Changing a minibinder against S-adenosylmethionine tRNA ribosyltransferase

The target is a bacterial S-adenosylmethionine tRNA ribosyltransferase, possibly a single domain of it. Its site combines helical residues (Ser51, Glu52, Arg55, Trp62, Arg63, Met66), a strand residue (Arg101) and loop residues (Cys49, Lys87, Arg97, Gly98, Pro99). All structures and outcomes here are computed predictions, not assay results.

Target sequence: MMSESGTEPGAAIPRSPETAETTETPDLRDRAAASIRDLLRQRNGKTICPSETARAIGGDDWRDLMPLVRDVAAGLVDQGQVIVQQKCKTVDIAAARGPIRLAPGPTLNGTTSND

The starting binder, of 94 residues: QSSYSIEQKAEIAANLIIELIYGGKNVKQIAKVYDKMNDDVAEEVEKKLRKRKLKGLVKLLDKLAKEYMEEDSDESEDVADTLDYLLMYLPPDD

Here is the predicted structure of the unmutated complex.
């Protein structure tokens, strides 16, 4: 017995792999950067620890994400969006030892005041 | 003589940190202990804690850090930061 499928598919448009590639790649680096900025804005100018971002995006695996988060934070420092502090003093993230804090940088406020 | 070597200072501090963690009542003192150590002592403390591989330590520190993160005070933030920093140096549980 043969089945027949002569009906037109209508407006069905399959998604192509090329389109899926560009629309499905929010990477962890973009998520980390967004998390750092969002947390700093929620804190009204107070500081955060990089582990807060790592926990927010990675949950229980946050320790594995710490190198990525620190690298993303360094990029935000270069852009002026974040300042790294230790014991209430601005420090170089590459030279710092011990717990660090991330504070709002000069260009973070410019981003938040554009409404 | 009350002078101690870096190794001796680190052993004393590591033992104190472990006691503060498991004692529960004085966990906030860990940030103060860490602030008083110079970098050479602190580095050795981190090595000693890593080598001890205490069962359940990572899970306990993670729980305490989350609890202090939920409090809205500078002291609580200092404690949470110190606990998360220590967690970076410890091997995973089990």
């Amino acid at each position: 017995m043969m089945s027949e499928s002569g009906t037109e598919p209508g407006a069905a448009i399959p998604r192509s792999p090329e389109t899926a590639e560009t629309t499905e790649t929010p990477d962890l680096r973009d998520r980390a950067a967004a998390s750092i900025r969002d947390l700093l804005r929620q804190r009204n100018g107070k500081t955060i620890c990089p582990s807060e971002t790592a926990r927010a995006i990675g949950g229980d695996d946050w320790r594995d994400l710490m190198p990525l988060v620190r690298d993303v934070a360094a990029g935000l420092v270069d852009q002026g969006q974040v300042i790294v502090q230790q014991k209430c003093k601005t420090v170089d993230i590459a030279a710092a030892r011990g717990p660090i804090r991330l504070a709002p940088g000069p260009t973070l406020n410019g981003t938040t005041s554009n409404d | 003589q009350s002078s101690y070597s870096i190794e001796q200072k680190a052993e004393i501090a590591a033992n104190l940190i472990i006691e503060l963690i498991y004692g529960g009542k004085n966990v906030k003192q860990i940030a103060k202990v860490y602030d008083k150590m110079n970098d050479d002592v602190a580095e050795e403390v981190e090595k000693k804690l890593r080598k001890r591989k205490l069962k359940g330590l990572v899970k306990l520190l993670d729980k305490l850090a989350k609890e202090y993160m939920e409090e809205d005070s500078d002291e609580s933030e200092d404690v949470a930061d110190t606990l998360d920093y220590l967690l970076m140096y410890l091997p995973p549980d089990d």

Each variant is built on, and compared with, the best design so far, called the reference. Residues below belong to the binder unless assigned to the target.

1. Within the binder, the D84P and Y85D changes greatly decrease predicted affinity. In helix 5, Asp84 hydrogen-bonds to target Ser51 and pairs with target Arg55, while Tyr85 lies against target Gly98 and Pro99. The variant has no reliable pose. Proline probably distorts the helix, and aspartate cannot replace the ring.

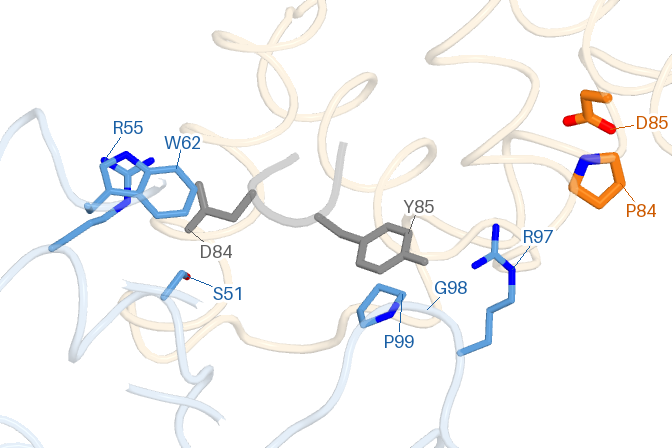
D84P and Y85D, overlaid on the earlier pose near target Ser51, Arg55 and Pro99, with old side chains gray, new ones orange and target residues blue. The close-ups each come from a single predicted structure, whose polar contacts are dashed; the discussion ignores those that don't recur across predictions.

2. Once D35Q, A65D and L87Q are introduced, the binder is predicted to bind far more loosely, and its placement becomes uncertain. Asp35 and Ala65 only graze the target, but Leu87 in helix 5 rests on target Trp62. Polar glutamine may suit that aromatic surface poorly.

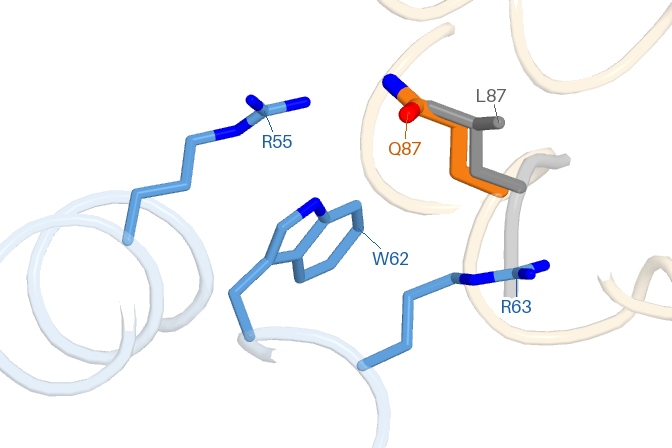
L87Q, overlaid on the earlier pose beside target Trp62 and Arg63.

3. D81W, D84Q and L87Q leave the modelled hold on the target much looser, with no dependable pose. Asp81 sits against target Cys49 and Arg101. Removing both aspartates plausibly costs helix 5 its attraction to the target's arginines, although Leu87 is lost too.

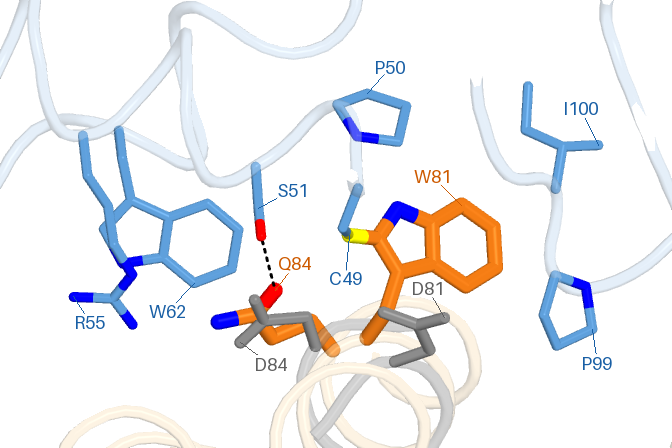
D81W and D84Q near target Cys49, Ser51 and Arg55.

4. After Y85K and L87K, the predicted interface is far less stable, and no clear pose emerges. Two packing side chains become positive charges, which the arginine-rich site may repel.

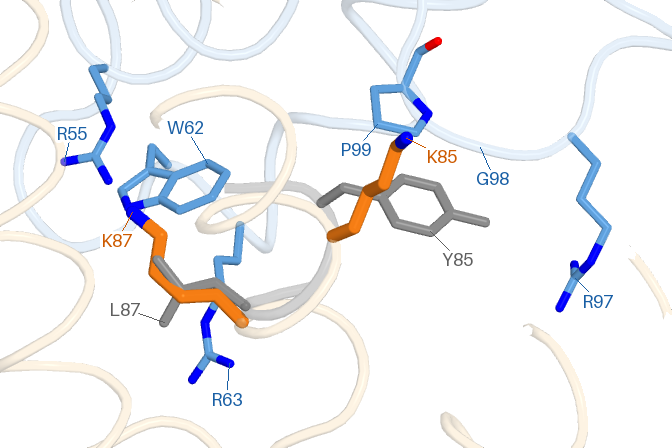
Y85K and L87K, overlaid on the earlier pose near target Trp62, Arg63 and Pro99.

5. Given D84R and Y85W, the binder is expected to bind worse. Its position is unresolved, but arginine would confront target Arg55 with a like charge, and tryptophan may fit poorly where tyrosine lay.

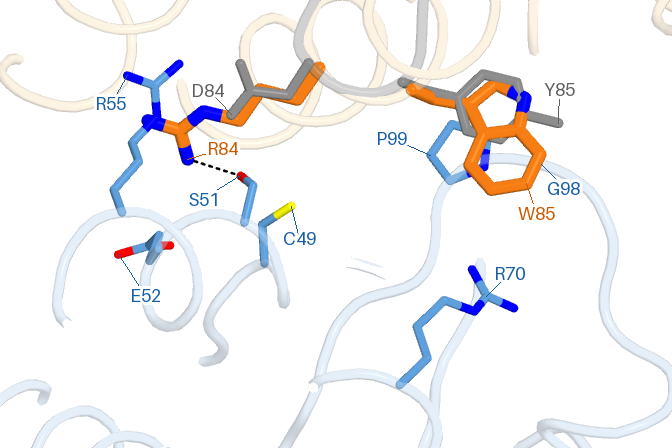
D84R and Y85W near target Ser51, Arg55 and Pro99.

6. With V58E, M69D and L87W, predicted affinity falls sharply and the pose is uncertain. In helix 4, Val58 brushes target Arg63 and Met69 leans on target Arg55. Both become acids while position 87 gains bulk, so the cause cannot be singled out.

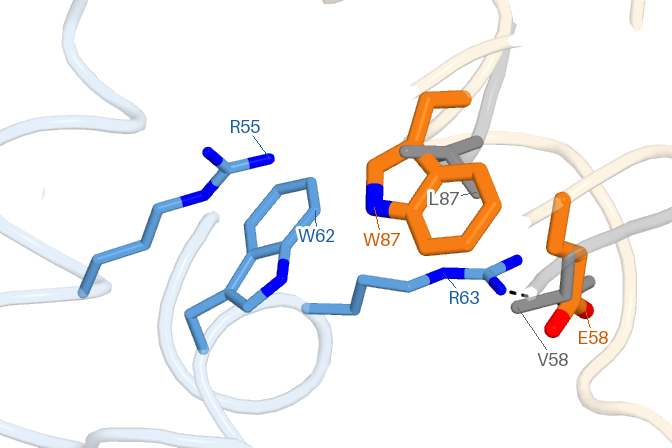
L87W and V58E near target Trp62 and Arg63.

7. The Y85F and L87V changes decrease computed affinity, leaving no trustworthy pose. Phenylalanine lacks the hydroxyl that bonds to the backbone of target Gly98. Valine is shorter than leucine and less favorable in helices, so it may cover target Trp62 poorly.

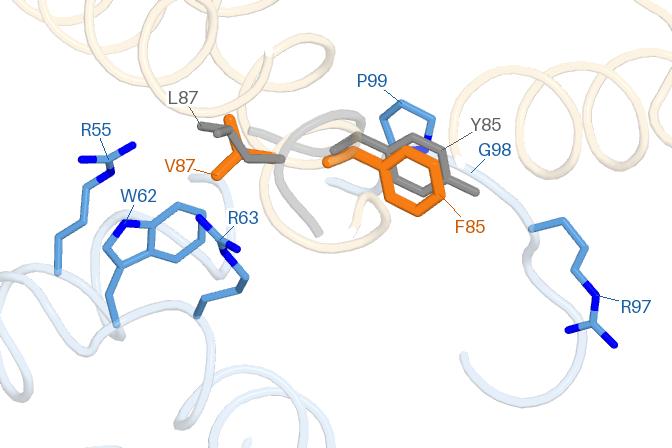
Y85F and L87V near target Trp62, Gly98 and Pro99.

8. Once given D39H, D62E and M69P, the binder is modelled to bind much more loosely, without a settled pose. Asp39 skims target Arg97, and Asp62 forms a salt bridge with target Arg55. Glutamate preserves that charge, making proline within helix 4 the likelier culprit.

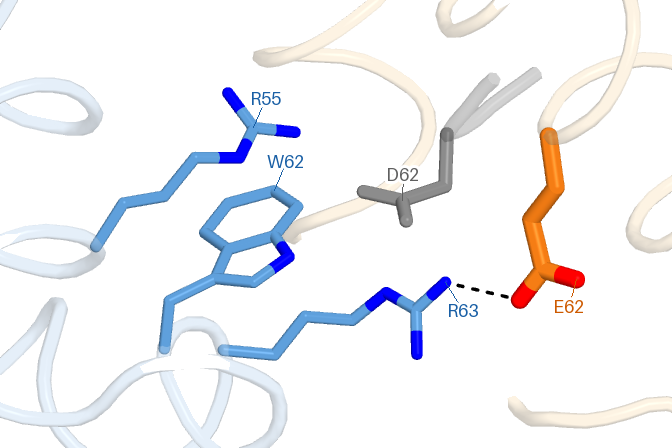
D62E near target Arg55 and Trp62.

9. M69R and E77Q leave the predicted hold much tighter. Met69 lay against target Arg55, whereas Arg69 packs against target Glu52 and forms a salt bridge with it. Gln77 gives up the glutamate's bridge to target Arg101 and only grazes that residue and target Glu52. The new pairing plausibly outweighs the old, and removing an acid near target Glu52 may also help. This variant becomes the reference.

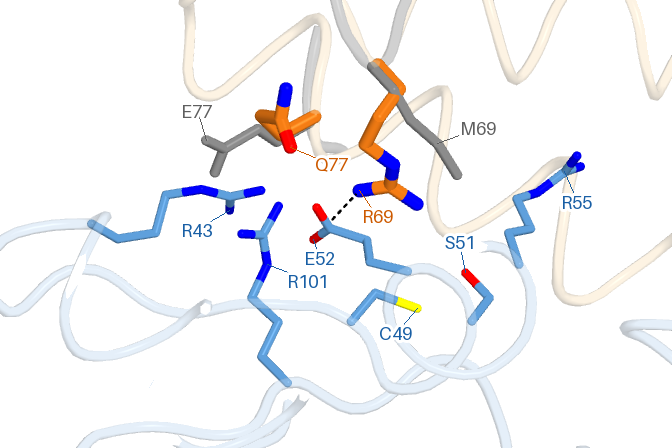
M69R and E77Q near target Glu52, Arg55 and Arg101.

10. After Y85F, L90E and D93I, the modelled interface is less stable. Phe85 keeps its packing but loses the hydrogen bond. In the terminal loop, position 90 still bonds through its backbone to target Arg63, which position 93 still skims. Elsewhere, Asp35 loses the salt bridge it makes with target Lys87 in the reference, and Asp39 leaves target Arg97. These losses may contribute.

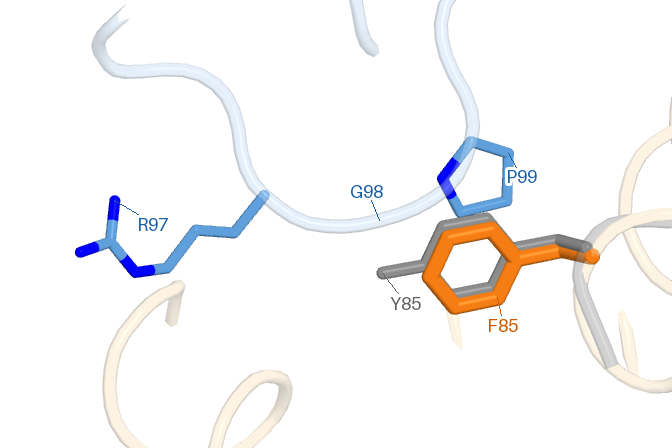
Y85F beside target Gly98 and Pro99.

11. Given D35N and E46D, the binder is predicted to bind worse. In helix 3, the shorter Asp46 still pairs with target Arg97. In helix 2, neutral Asn35 loses the bridge to target Lys87, and Tyr34 slips off target Pro99. A looser helix 2 may outweigh a new hydrogen bond from Arg69 to target Ser51.

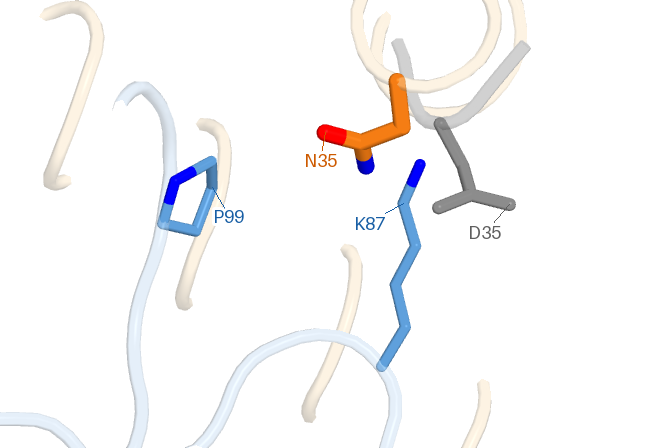
D35N near target Lys87 and Pro99.

12. With D74E and Y85F, predicted affinity is roughly maintained, and the reference stands. Neither acid at 74 steadily touches the target. Phe85 still covers target Gly98 and Pro99, suggesting that the hydroxyl is dispensable and that the accompanying changes weighed more in variants 7 and 10.

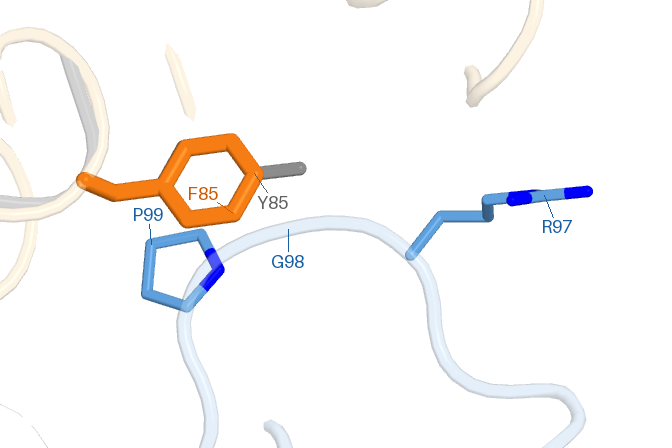
Y85F near target Arg97, Gly98 and Pro99.

13. The E19N and R69D changes greatly decrease modelled affinity, and no firm pose remains. Glu19 in helix 1 has no lasting target contact. Aspartate at 69 would turn attraction to target Glu52 into repulsion, the more likely explanation.

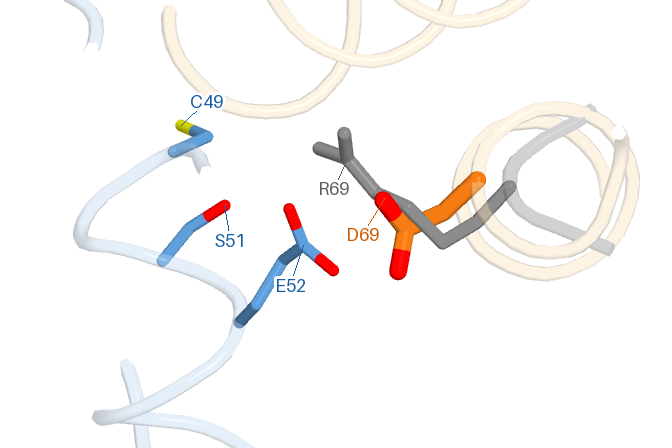
R69D, overlaid on the earlier pose near target Ser51 and Glu52.

14. Once A42G, D84F and Y85L are introduced, the binder is expected to bind far more loosely, in an uncertain position. Ala42 has no steady contact, though glycine may weaken helix 3. Phenylalanine cannot reproduce the bonds of Asp84 to target Ser51 and Arg55, and leucine removes the ring at 85.

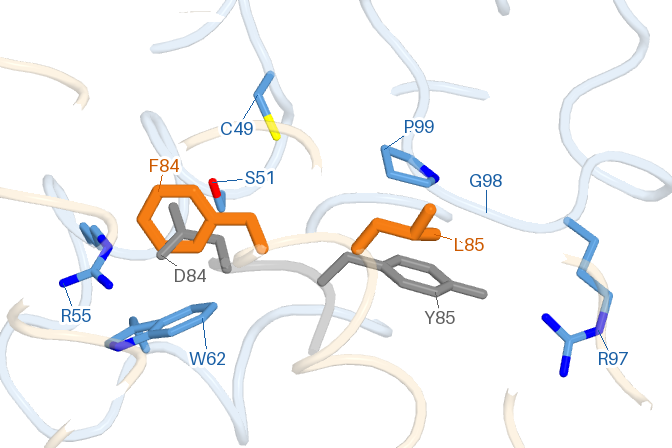
D84F and Y85L, overlaid on the earlier pose near target Ser51, Arg55 and Pro99.

15. A14V and R69M leave the computed hold looser. Position 14 in helix 1 stays clear of the target. Met69 packs against target Glu52 and Arg55 but cannot form a salt bridge, and Tyr34 leaves target Pro99. The result supports a role for the charge at 69.

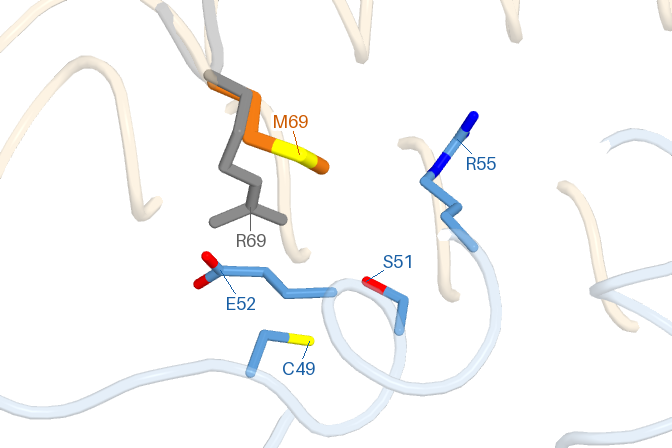
R69M near target Glu52 and Arg55.

16. After A14V and D78R, the predicted interface is more stable. Neither position makes a steady target contact before or after, and Asp35 loses its bridge to target Lys87, so the contacts do not explain the gain. Both changes enter the reference.

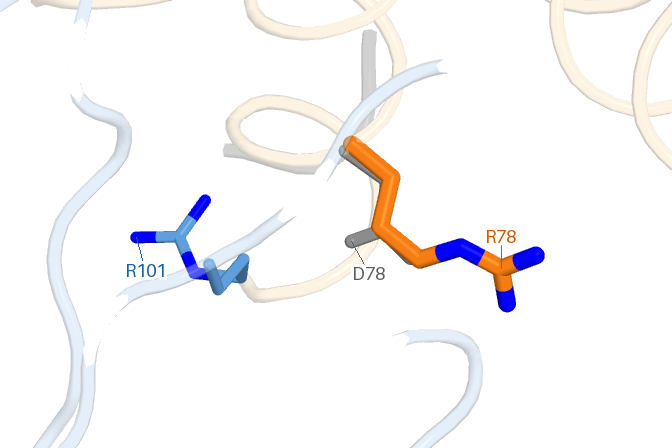
D78R near target Arg101.

17. Given E43P and L90K, the binder is expected to bind much worse. Position 43 still packs on target Arg97, and position 90 keeps its backbone bond to target Arg63. Met88 gains contact with target Trp62, while Asp35 draws away from target Lys87. These shifts seem small for the loss; proline may strain helix 3, and lysine may repel target Arg63.

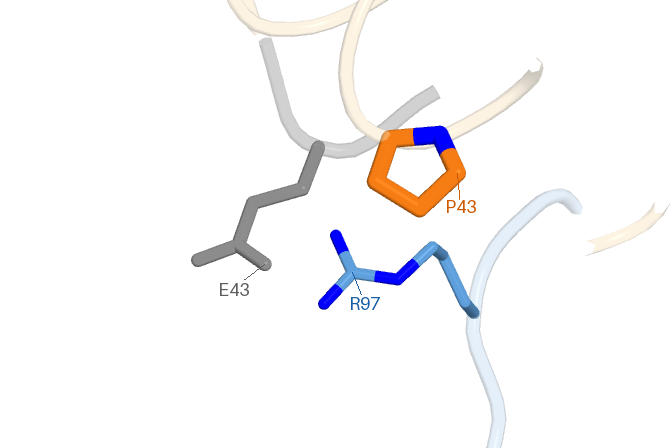
E43P beside target Arg97.

18. With E67K and Y89F, predicted affinity increases. These positions, in helices 4 and 5, have no steady target contact in either design. Lys66 settles against target Arg55, while Asp35 loses its packing and backbone bond with target Lys87. Any benefit appears indirect. Both changes are carried forward.

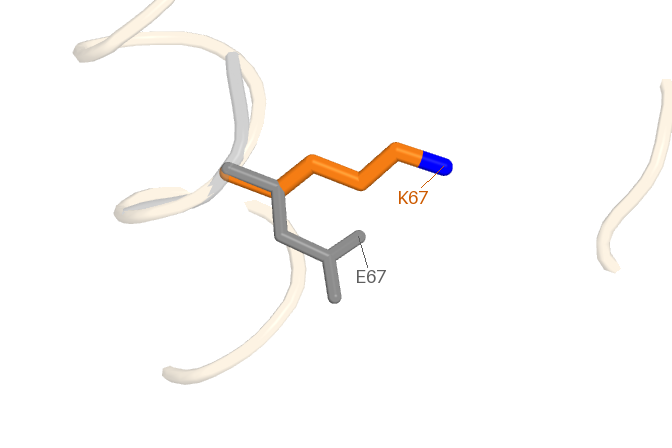
E67K, with no target residue close enough to draw.

19. The L61A, S73D and D94Q changes increase modelled affinity. None of these positions, one in helix 4 and the others in loops, steadily meets the target before or after. Tyr34 gains packing on target Gly98, perhaps through a small shift in the fold. This variant becomes the reference.

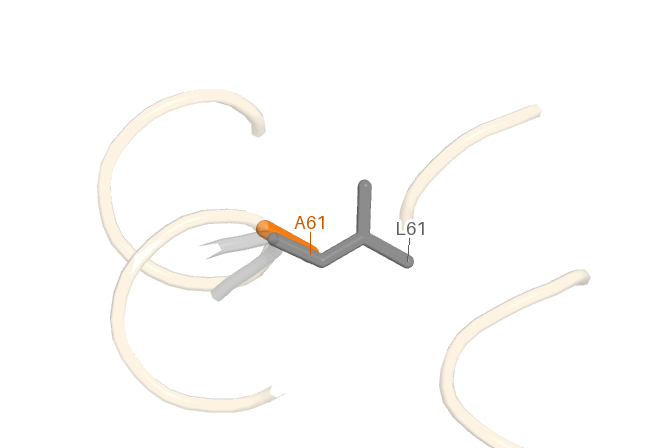
L61A, with no target residue close enough to draw.

Variant 19 is the best design overall, with a confidently modelled interface and far better predicted binding than the start. It carries A14V, L61A, E67K, M69R, S73D, E77Q, D78R, Y89F and D94Q. In this model, Arg78 packs against target Pro99 and Asp81 pairs with target Arg101.

Final sequence: QSSYSIEQKAEIAVNLIIELIYGGKNVKQIAKVYDKMNDDVAEEVEKKLRKRKLKGLVKLADKLAKKYREEDDDESQRVADTLDYLLMFLPPDQ

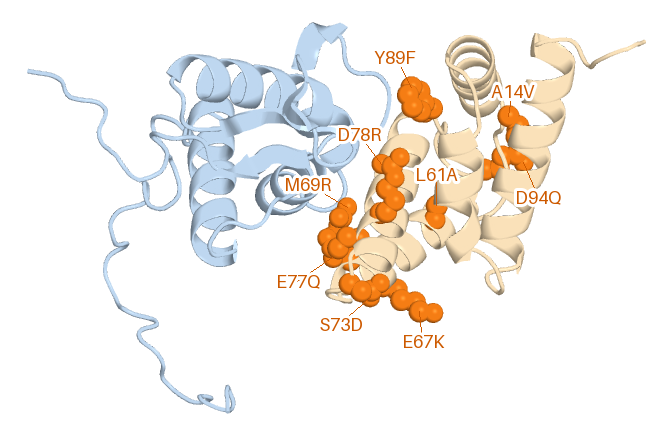
The final complex, with the target pale blue, the binder pale orange and side chains that differ from the start as orange spheres.

The predictions favor a binder that answers the target's arginines with acids: Asp62 and Asp84 for target Arg55, Asp81 for target Arg101, and Glu46 for target Arg97. Target Glu52 calls for the opposite charge, supplied by Arg69. Helix 5 provides much of the packing, with tyrosine or phenylalanine at 85 over target Gly98 and Pro99, Leu87 on target Trp62, and Met88 on target Met66. Tyr34 adds cover over the same target loop, and the backbone at 87 and 90 holds target Arg63.

The predictions disfavor proline within helices, an acid at 69, and replacing Asp84 or Leu87. Because changes always come in groups, these preferences remain inferences about individual positions.